Side-chain swaps in a minibinder against a mealybug odorant-binding protein

The site on this odorant-binding protein from Pseudococcidae posed a mixed chemical problem. Its helices presented leucine, isoleucine, valine and phenylalanine among lysines and glutamates, so a binder had to cover nonpolar surface while accommodating charges of both signs. All structures and binding effects reported here were computed, and none was measured.

Target sequence: MLALVAFLFVASCYAAPQEMGSHVYEAEGDCFDAFPSITRDYLEGLKKVKKLPENPTRDFKCFITCVGKKIEAMSANGEFDFDTLKEITVLITGGEATHDDAHKMVSNCFDVEHDDDCEKAWKYIECKIEELKPYKFSKGFCPTCHE

Starting binder, 79 residues: HEEDDDDEDAAAQAFIALLLGGDFAVAYVRREKRRIRRRRRRKKAKGGESDDDEEEAEEEEKKIMQQAQAYMAAFMQQQ

Here is the predicted structure of the unmutated complex.
Amino acid sequence: MLALVAFLFVASCYAAPQEMGSHVYEAEGDCFDAFPSITRDYLEGLKKVKKLPENPTRDFKCFITCVGKKIEAMSANGEFDFDTLKEITVLITGGEATHDDAHKMVSNCFDVEHDDDCEKAWKYIECKIEELKPYKFSKGFCPTCHE
Amino acid sequence: HEEDDDDEDAAAQAFIALLLGGDFAVAYVRREKRRIRRRRRRKKAKGGESDDDEEEAEEEEKKIMQQAQAYMAAFMQQQ
């Protein structure tokens, strides 16, 4: 008896998470390529100290904008997408923010204005970080912590 | 090292994780929700949507969100 059936079955069962990451990442340009001063090492340093930069560079703000446009949180014309911003809010809080909570938080930050997309995106992030302060994130990106 | 303001720190850390590669999880959720919405429109065109179909779509969207959260958690652990 050969493992051909088991091989095909296993490949089908475990394909989704890896295809999800590889497929989207490979198919679109990388914002790291567009903004080489913003490196993965730089962001890992910020993650370690758990702080956004106090005086972000323009490249940092434009990197955020690049990501925001890639996920369709912001249009090519610099307009925010309300529903996408709500989904991001629910996702990054690990579901601690309800749909109604996310609606309110996005509403509070949606009307930021700026002629420059990079500055507009950063203004939204500054507002959103304040709105997220009441959330504990004790079960943020941990799928088993919410139990 | 003490408990300063963990709420703000956690929010910043989550956002940075999104920048490091979590954007795929958001794109996945949006793509799958569009697929569900197209399927519901086709069912409405054929003869109407039942209460069971609506409940099934809600459960499917919940599973999609759980998959995206699991991806984000695994990505953060690799870092």
């Amino acid at each position: 008896m050969l493992a051909l059936v088991a091989f095909l079955f296993v490949a089908s069962c475990y394909a989704a998470p890896q295809e999800m990451g590889s497929h989207v990442y490979e198919a679109e340009g990388d914002c790291f390529d567009a903004f080489p001063s913003i490196t993965r090492d730089y962001l890992e340093g910020l993650k370690k100290v758990k702080k956004l930069p106090e005086n972000p560079t323009r490249d940092f703000k434009c990197f955020i904008t690049c990501v925001g446009k890639k996920i369709e949180a912001m249009s090519a014309n610099g307009e925010f997408d309300f529903d996408t911003l709500k989904e991001i809010t629910v996702l990054i809080t690990g579901g601690e923010a309800t749909h109604d909570d996310a609606h309110k938080m996005v509403s509070n930050c949606f009307d930021v204005e700026h002629d420059d997309d990079c500055e507009k995106a950063w203004k939204y992030i500054e507002c959103k970080i304040e709105e997220l302060k009441p959330y504990k994130f004790s079960k943020g990106f941990c799928p088993t912590c919410h139990e | 090292h003490e408990e300063d303001d963990d709420d703000e720190d956690a929010a910043a850390q989550a956002f940075i994780a999104l920048l490091l590669g979590g954007d795929f999880a958001v794109a996945y959720v949006r793509r799958e929700k569009r697929r569900i919405r197209r399927r519901r429109r086709r069912k409405k065109a054929k003869g109407g949507e039942s209460d069971d179909d609506e409940e099934e779509a809600e459960e499917e969207e919940k599973k999609i969100m759980q998959q995206a959260q699991a991806y984000m958690a695994a990505f953060m652990q690799q870092q």

The binder's first helix lay along the target's Leu43 to Leu52 stretch and Phe137, its second near target Ile71 and Glu72, and its third near target Leu91 and Phe141. Each variant was built on and compared with the reference, the best design up to that point. Residues belong to the binder unless assigned to the target.

(1) Against the starting design, the swaps Asp9 to Asn, Leu19 to Phe, Met65 to Leu and Met72 to Tyr likely lost on binding. No reliable pose emerged. In helix 1, Leu19 had nestled among target Leu43, Phe63, Ile64 and Val67, where a ring may have been too bulky, but the four swaps could not be separated.

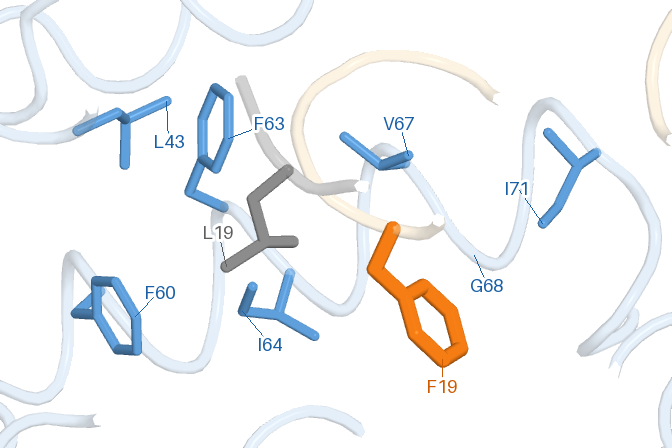
Leu19 to Phe near target Leu43, Phe63, Ile64 and Val67, with the old side chain gray, the new one orange and target residues blue. Each close-up shows one of several predicted models, with close polar atoms joined by dashes; the description keeps to bonds found in a majority of the models.

(2) Given Ile16 to Leu and Gln69 to Ile, the binder was expected to bind better. Leu16 kept target Leu46, Lys47 and Leu52 but released Leu43, while position 69 in helix 3 moved from target Leu91 to Gly94. A nonpolar side chain can lie close against glycine, though neither swap could be credited alone. Both were carried forward.

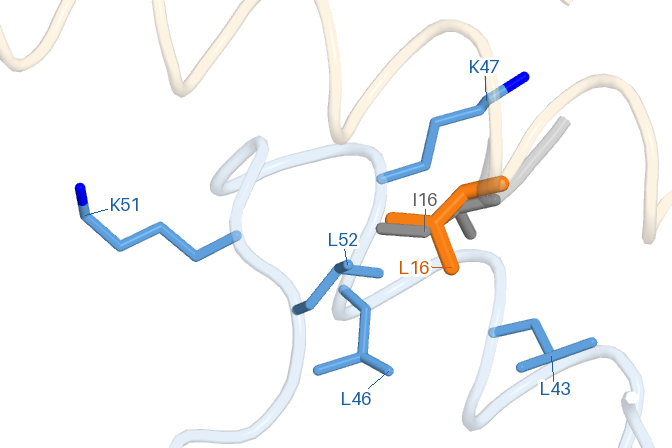
Ile16 to Leu beside target Leu43, Leu46, Lys47 and Leu52.

(3) The binder bearing Ala12 to Tyr and Ile69 to Gln was predicted to hold the target about as well as the reference. In a shifted pose, Tyr12 hydrogen-bonded to the backbone of target Leu46 and Lys47, while Gln69 only grazed target Leu91 and Asp9 lost its salt bridge to target Lys51. Gains and losses may have cancelled, and the reference stood.

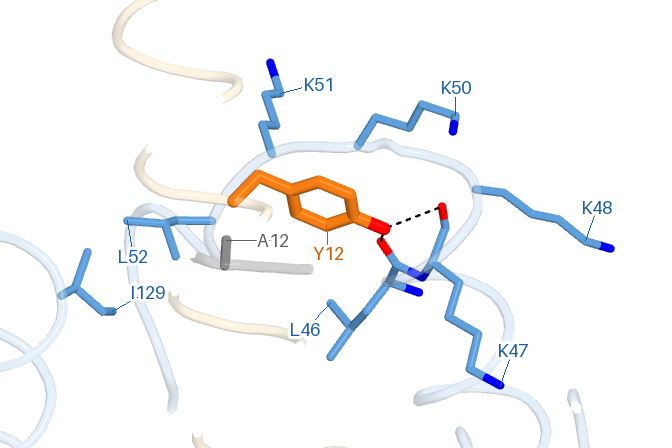
Ala12 to Tyr among target Leu46, Lys47, Lys50 and Lys51.

(4) Modelled binding with Leu20 to Arg worsened. Leu20, at the end of helix 1, had rested against target Arg40, Leu43, Glu44 and Lys47, and the variant could not be placed with confidence. Despite its charged groups, this patch probably offered leucine a bed of aliphatic carbons, and arginine would have brought positive charge near two basic residues.

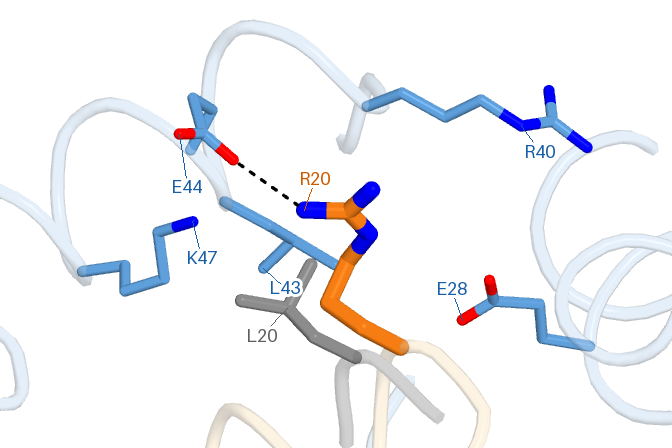
Leu20 to Arg facing target Arg40, Leu43, Glu44 and Lys47.

(5) For Leu19 to Phe, Gly21 to Ile, Gln78 to Leu and Gln79 to Asn, the model indicated severely impaired binding. It settled on no dependable pose. Leu19 had contacted target Phe63 and Val67, and the backbone of Gly21, in the loop after helix 1, had hydrogen-bonded to target Glu28. Crowding at either position was plausible but unproven.

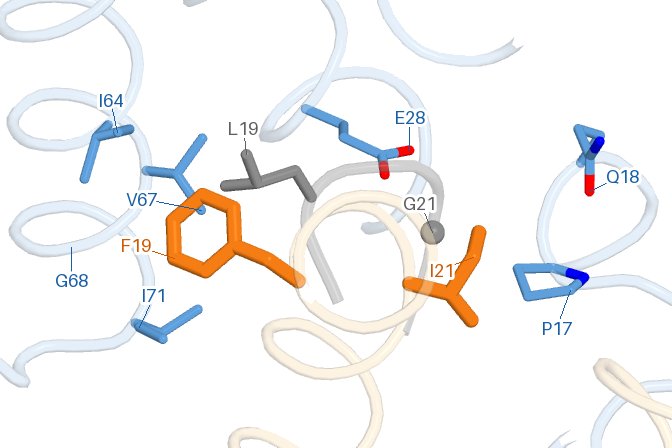
Leu19 to Phe and Gly21 to Ile laid onto the earlier design's pose, near target Glu28, Ile64 and Val67.

(6) The Ile69 to Asn variant bound less well in the calculation. Asn69 touched target Leu91 instead of Gly94. Elsewhere, Glu8 gained a salt bridge to target Lys133, but Gly21 lost its bond to target Glu28 and Tyr71 left target Pro17 and Met20. A short polar amide probably suited this largely nonpolar surface less well than isoleucine.

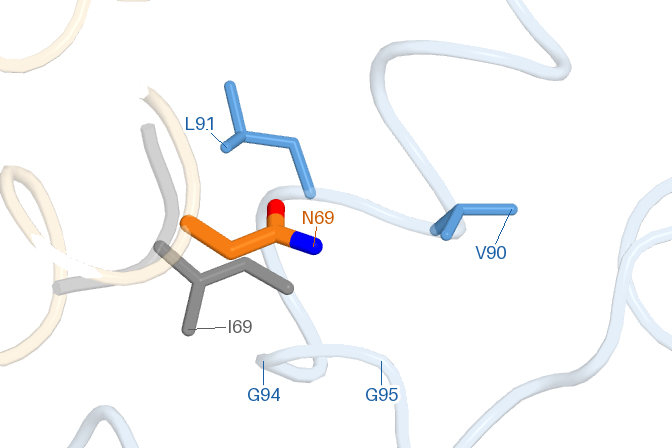
Ile69 to Asn near target Val90, Leu91, Gly94 and Gly95.

(7) Against the reference, Phe24 to Tyr with Met76 to Phe likely tied on binding. The ring at position 24 in helix 2 moved from target Val24 to Met20, and position 76 in helix 3 traded target Phe141 for Lys47. The swaps appeared merely to exchange one contact for another, and neither was kept.

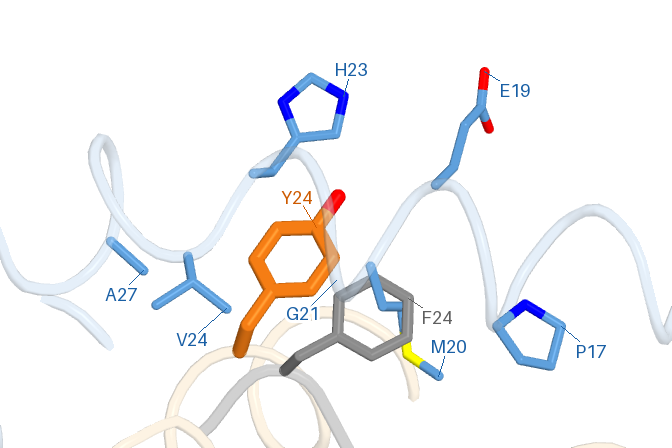
Phe24 to Tyr beside target Met20 and Val24.

(8) Given Phe24 to Ser and Met72 to Glu, the binder was expected to bind worse. Its position on the target became uncertain. Phe24 had covered target Val24, and Met72 in helix 3 had touched target Leu91 and Phe141. Both swaps put polar groups where nonpolar packing had been, so either could have been responsible.

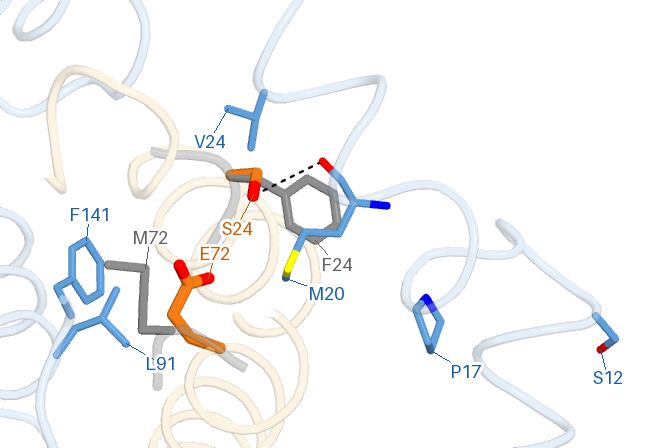
Phe24 to Ser and Met72 to Glu with target Val24, Leu91 and Phe141.

(9) The binder bearing Ala12 to Ile, Leu20 to Tyr, Tyr71 to Asp and Gln79 to Met was predicted to adhere far worse than the reference. No trustworthy complex was obtained. Tyrosine may have overfilled the space Leu20 had occupied by target Leu43, and aspartate was a poor substitute for a ring on target Pro17 and Met20. The individual effects were unresolved.

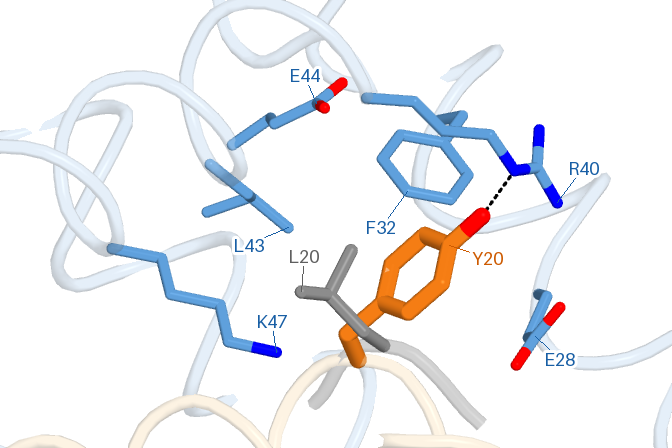
Leu20 to Tyr near target Arg40, Leu43, Glu44 and Lys47.

(10) Computed binding with Asp9 to Ala improved. Ala9, early in helix 1, still touched target Lys50 but gave up the salt bridge to target Lys51. Meanwhile Asp7 paired with target Lys136, and Val26 and Val29 reached target Leu91 and Glu87, respectively. The exposed salt bridge may have been worth little, and alanine favors helix formation more than aspartate does. This variant became the reference.

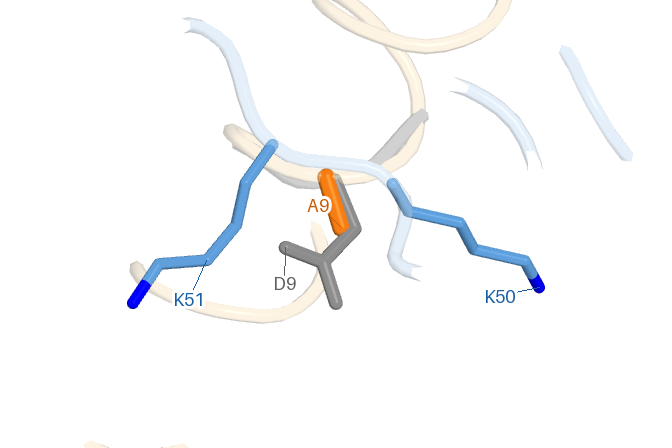
Asp9 to Ala beside target Lys50 and Lys51.

(11) For Asp7 to Pro and Leu20 to Ala, the model indicated impaired binding. Pro7 stayed against target Lys133 but could not form the salt bridge to target Lys136. Ala20 only brushed the patch around target Arg40 and Leu43 that leucine had covered. The shorter side chain was a plausible cause, although it was not tested alone.

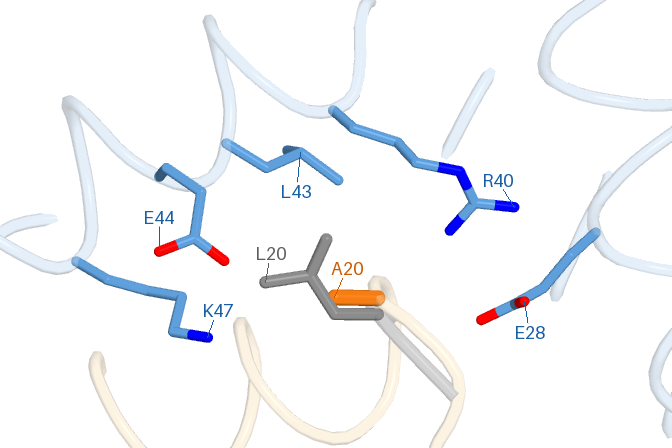
Leu20 to Ala facing target Glu28, Arg40, Leu43 and Glu44.

(12) The variant with Met72 to Ala and Gln77 to Trp bound worse in the prediction. Ala72 no longer reached target Phe141, while Trp77 found target Phe137. The binder shifted, and Val26 in helix 2 lost target Ile71 and Ile88. The new aromatic contact apparently did not repay the lost packing.

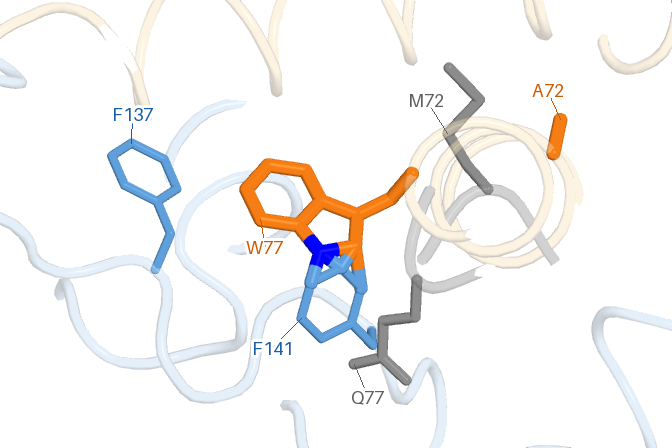
Gln77 to Trp and Met72 to Ala near target Phe137 and Phe141, with the old binder laid onto the new pose.

(13) Against the reference, Ala12 to Ile with Asp23 to Thr likely won on binding. Ala12 had touched only target Lys51, whereas Ile12 also reached target Lys50, Leu52 and Ile129. At the start of helix 2, Asp23 had sat close to the like-charged target Glu28, and Thr23 instead hydrogen-bonded to it and contacted target Ile71. Fuller packing and relief of repulsion could each have helped. Both swaps were retained, and the result suggested that Ile12 had not been the problem in variant 9.

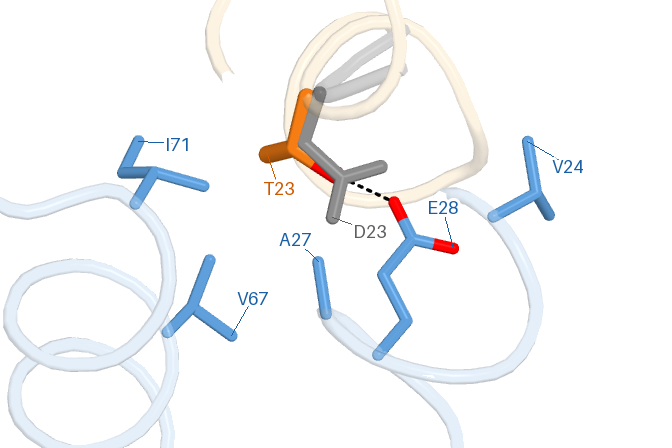
Asp23 to Thr with target Glu28, Val67 and Ile71.

(14) Given Glu32 to His, Met65 to Tyr, Ile69 to Val and Ala73 to Trp, the binder was expected to bind more weakly. Position 32 made no lasting contact in either form. In an altered pose, Tyr65 kept target Val90 and Leu91, Trp73 met target Cys142, and Val69 abandoned the target's Val90 to Gly95 stretch for Phe141. Val26 also lost target Ile88 and Leu91, suggesting that reshaping helix 3 had unseated helix 2.

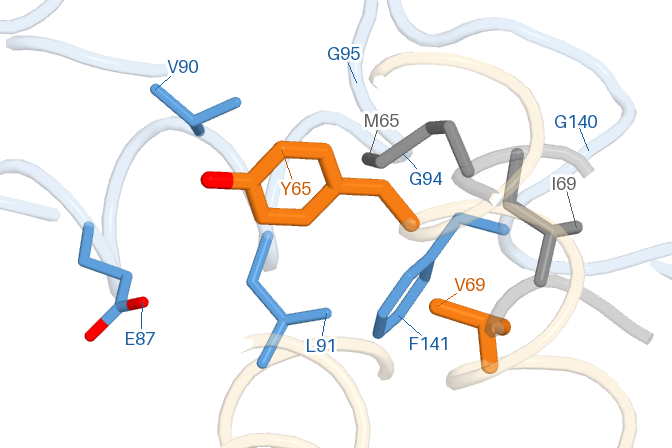
Met65 to Tyr and Ile69 to Val near target Val90, Leu91, Gly94 and Phe141, with the old binder laid onto the new pose.

(15) The binder bearing Ala11 to Gln was predicted to hold the target far worse than the reference. Ala11 in helix 1 had fitted against target Ile129 and Leu132. Gln11 reached target Phe137 and hydrogen-bonded to the backbone of target Tyr135, but both it and Ile12 lost target Ile129. The longer, polar side chain probably kept the helix from seating closely.

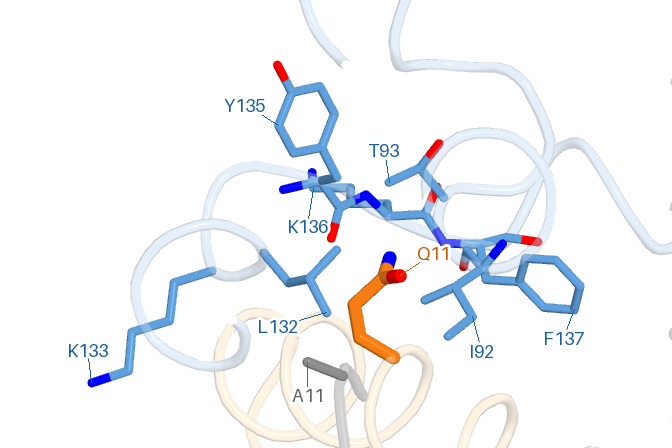
Ala11 to Gln among target Leu132, Tyr135 and Phe137.

(16) Modelled binding improved with Asp7 to Pro, Gln13 to His, Ala27 to Val and Gln67 to Phe. Pro7 again gave up the salt bridge to target Lys136, and His13 kept glutamine's contacts with target Lys47 and Lys50. Val27 in helix 2 and Phe67 in helix 3, at positions that had lacked steady partners, reached target Ile71 and Phe9, respectively. The added nonpolar contact offered an explanation, though no swap was isolated. All four entered the reference.

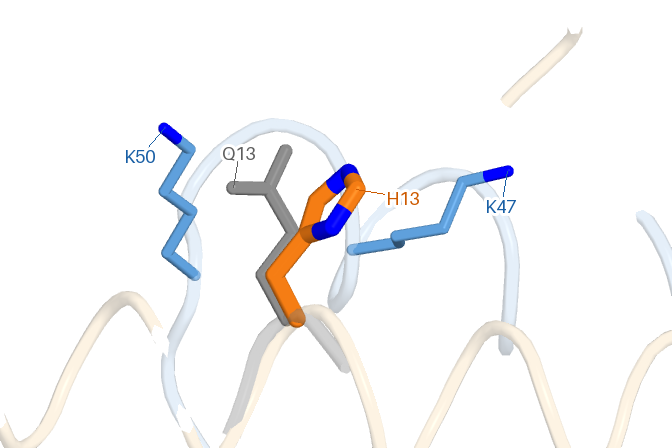
Gln13 to His beside target Lys47 and Lys50.

(17) For Gly21 to Trp, Arg31 to Tyr, Ala70 to Arg and Gln78 to Ser, the model indicated reduced binding. The pose moved. Trp21 hydrogen-bonded to target Glu44 in place of glycine's backbone bond to target Glu28, and Tyr31 gained target Met20. Arg70 lost alanine's contact with target Phe9, Ser78 found no steady partner, and Arg30 exchanged target Glu87 for Asp81. These changes did not single out a cause.

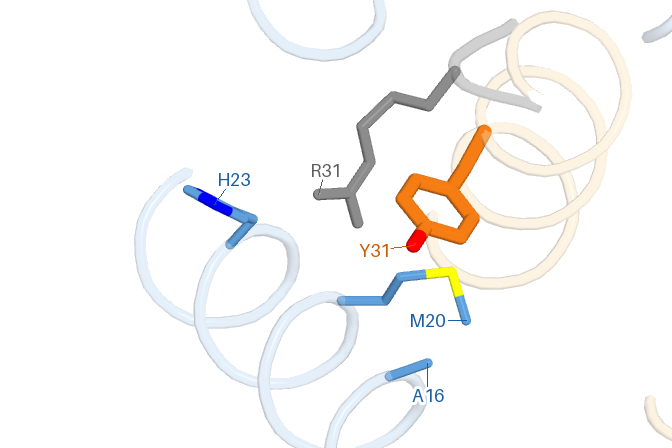
Arg31 to Tyr near target Ala16, Met20 and His23.

(18) The variant with Ala9 to Asn, Phe15 to Leu, Leu18 to Gly and Gly21 to Glu was computed to bind far worse. Asn9 added a hydrogen bond to target Lys51, but Leu15 left the site formed by target Leu52, Ile64 and Ile125 for Ile129 and Leu132. Gly18 scarcely reached target Ile92, and Glu21 lay near the like-charged target Glu44. Lost packing, a more flexible helix and repulsion could all have contributed.

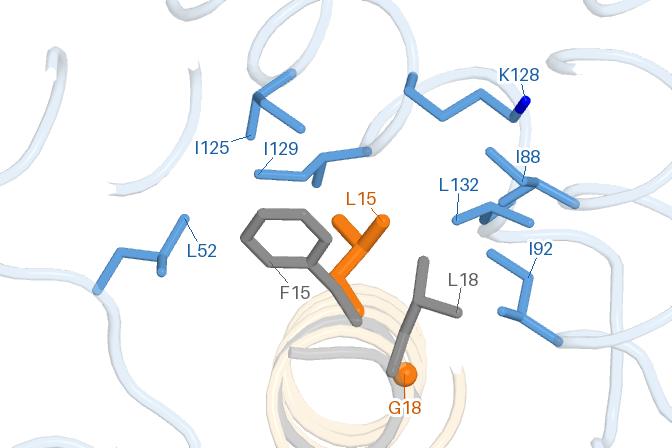
Phe15 to Leu and Leu18 to Gly among target Leu52, Ile92, Ile125 and Leu132.

Variant 16 was the best design overall, combining the swaps from variants 2, 10, 13 and 16. It was predicted to bind far better than the starting design, with a confidently modelled interface.

Final binder: HEEDDDPEAAAIHAFLALLLGGTFAVVYVRREKRRIRRRRRRKKAKGGESDDDEEEAEEEEKKIMQFAIAYMAAFMQQQ

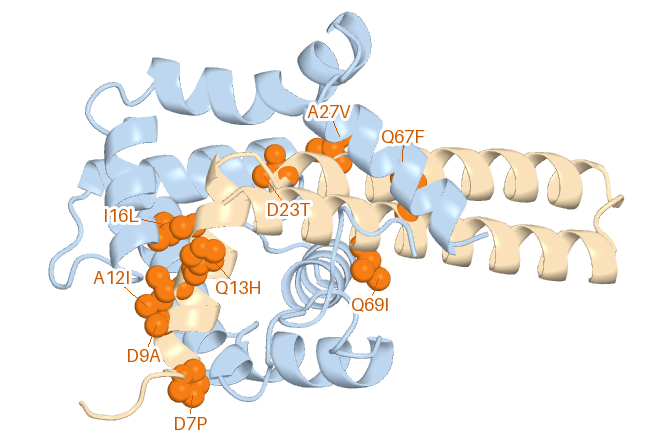
The whole final complex, with the target pale blue, the binder pale orange and side chains that differ from the start as orange spheres.

The predictions favored a closely seated, largely nonpolar face on helix 1. It comprised a small Ala11 against target Ile129 and Leu132, Ile12 and Leu16 by target Leu52, Phe15 on target Ile64 and Ile125, Leu18 and Leu19 on target Ile92 and Val67, and Leu20 over target Leu43. Single swaps supported alanine over aspartate at 9, alanine over glutamine at 11, leucine over arginine at 20 and isoleucine over asparagine at 69. The other preferences rested on contacts and grouped swaps.

Beyond helix 1, the favored design offered target Glu28 neutral hydrogen-bond partners in Gly21 and Thr23, set Val26 and Val27 against target Ile71, and used Arg30, Lys33 and Arg34 to meet the target's acidic Glu72 and Glu87. Nonpolar side chains at 65, 69 and 72 covered the target's Val90 to Gly95 stretch, with Phe67 on target Phe9. The predictions argued against lengthening Ala11, replacing Leu20 or Gly21, enlarging Leu19, placing acids beside target glutamates, and trading nonpolar packing for an extra hydrogen bond.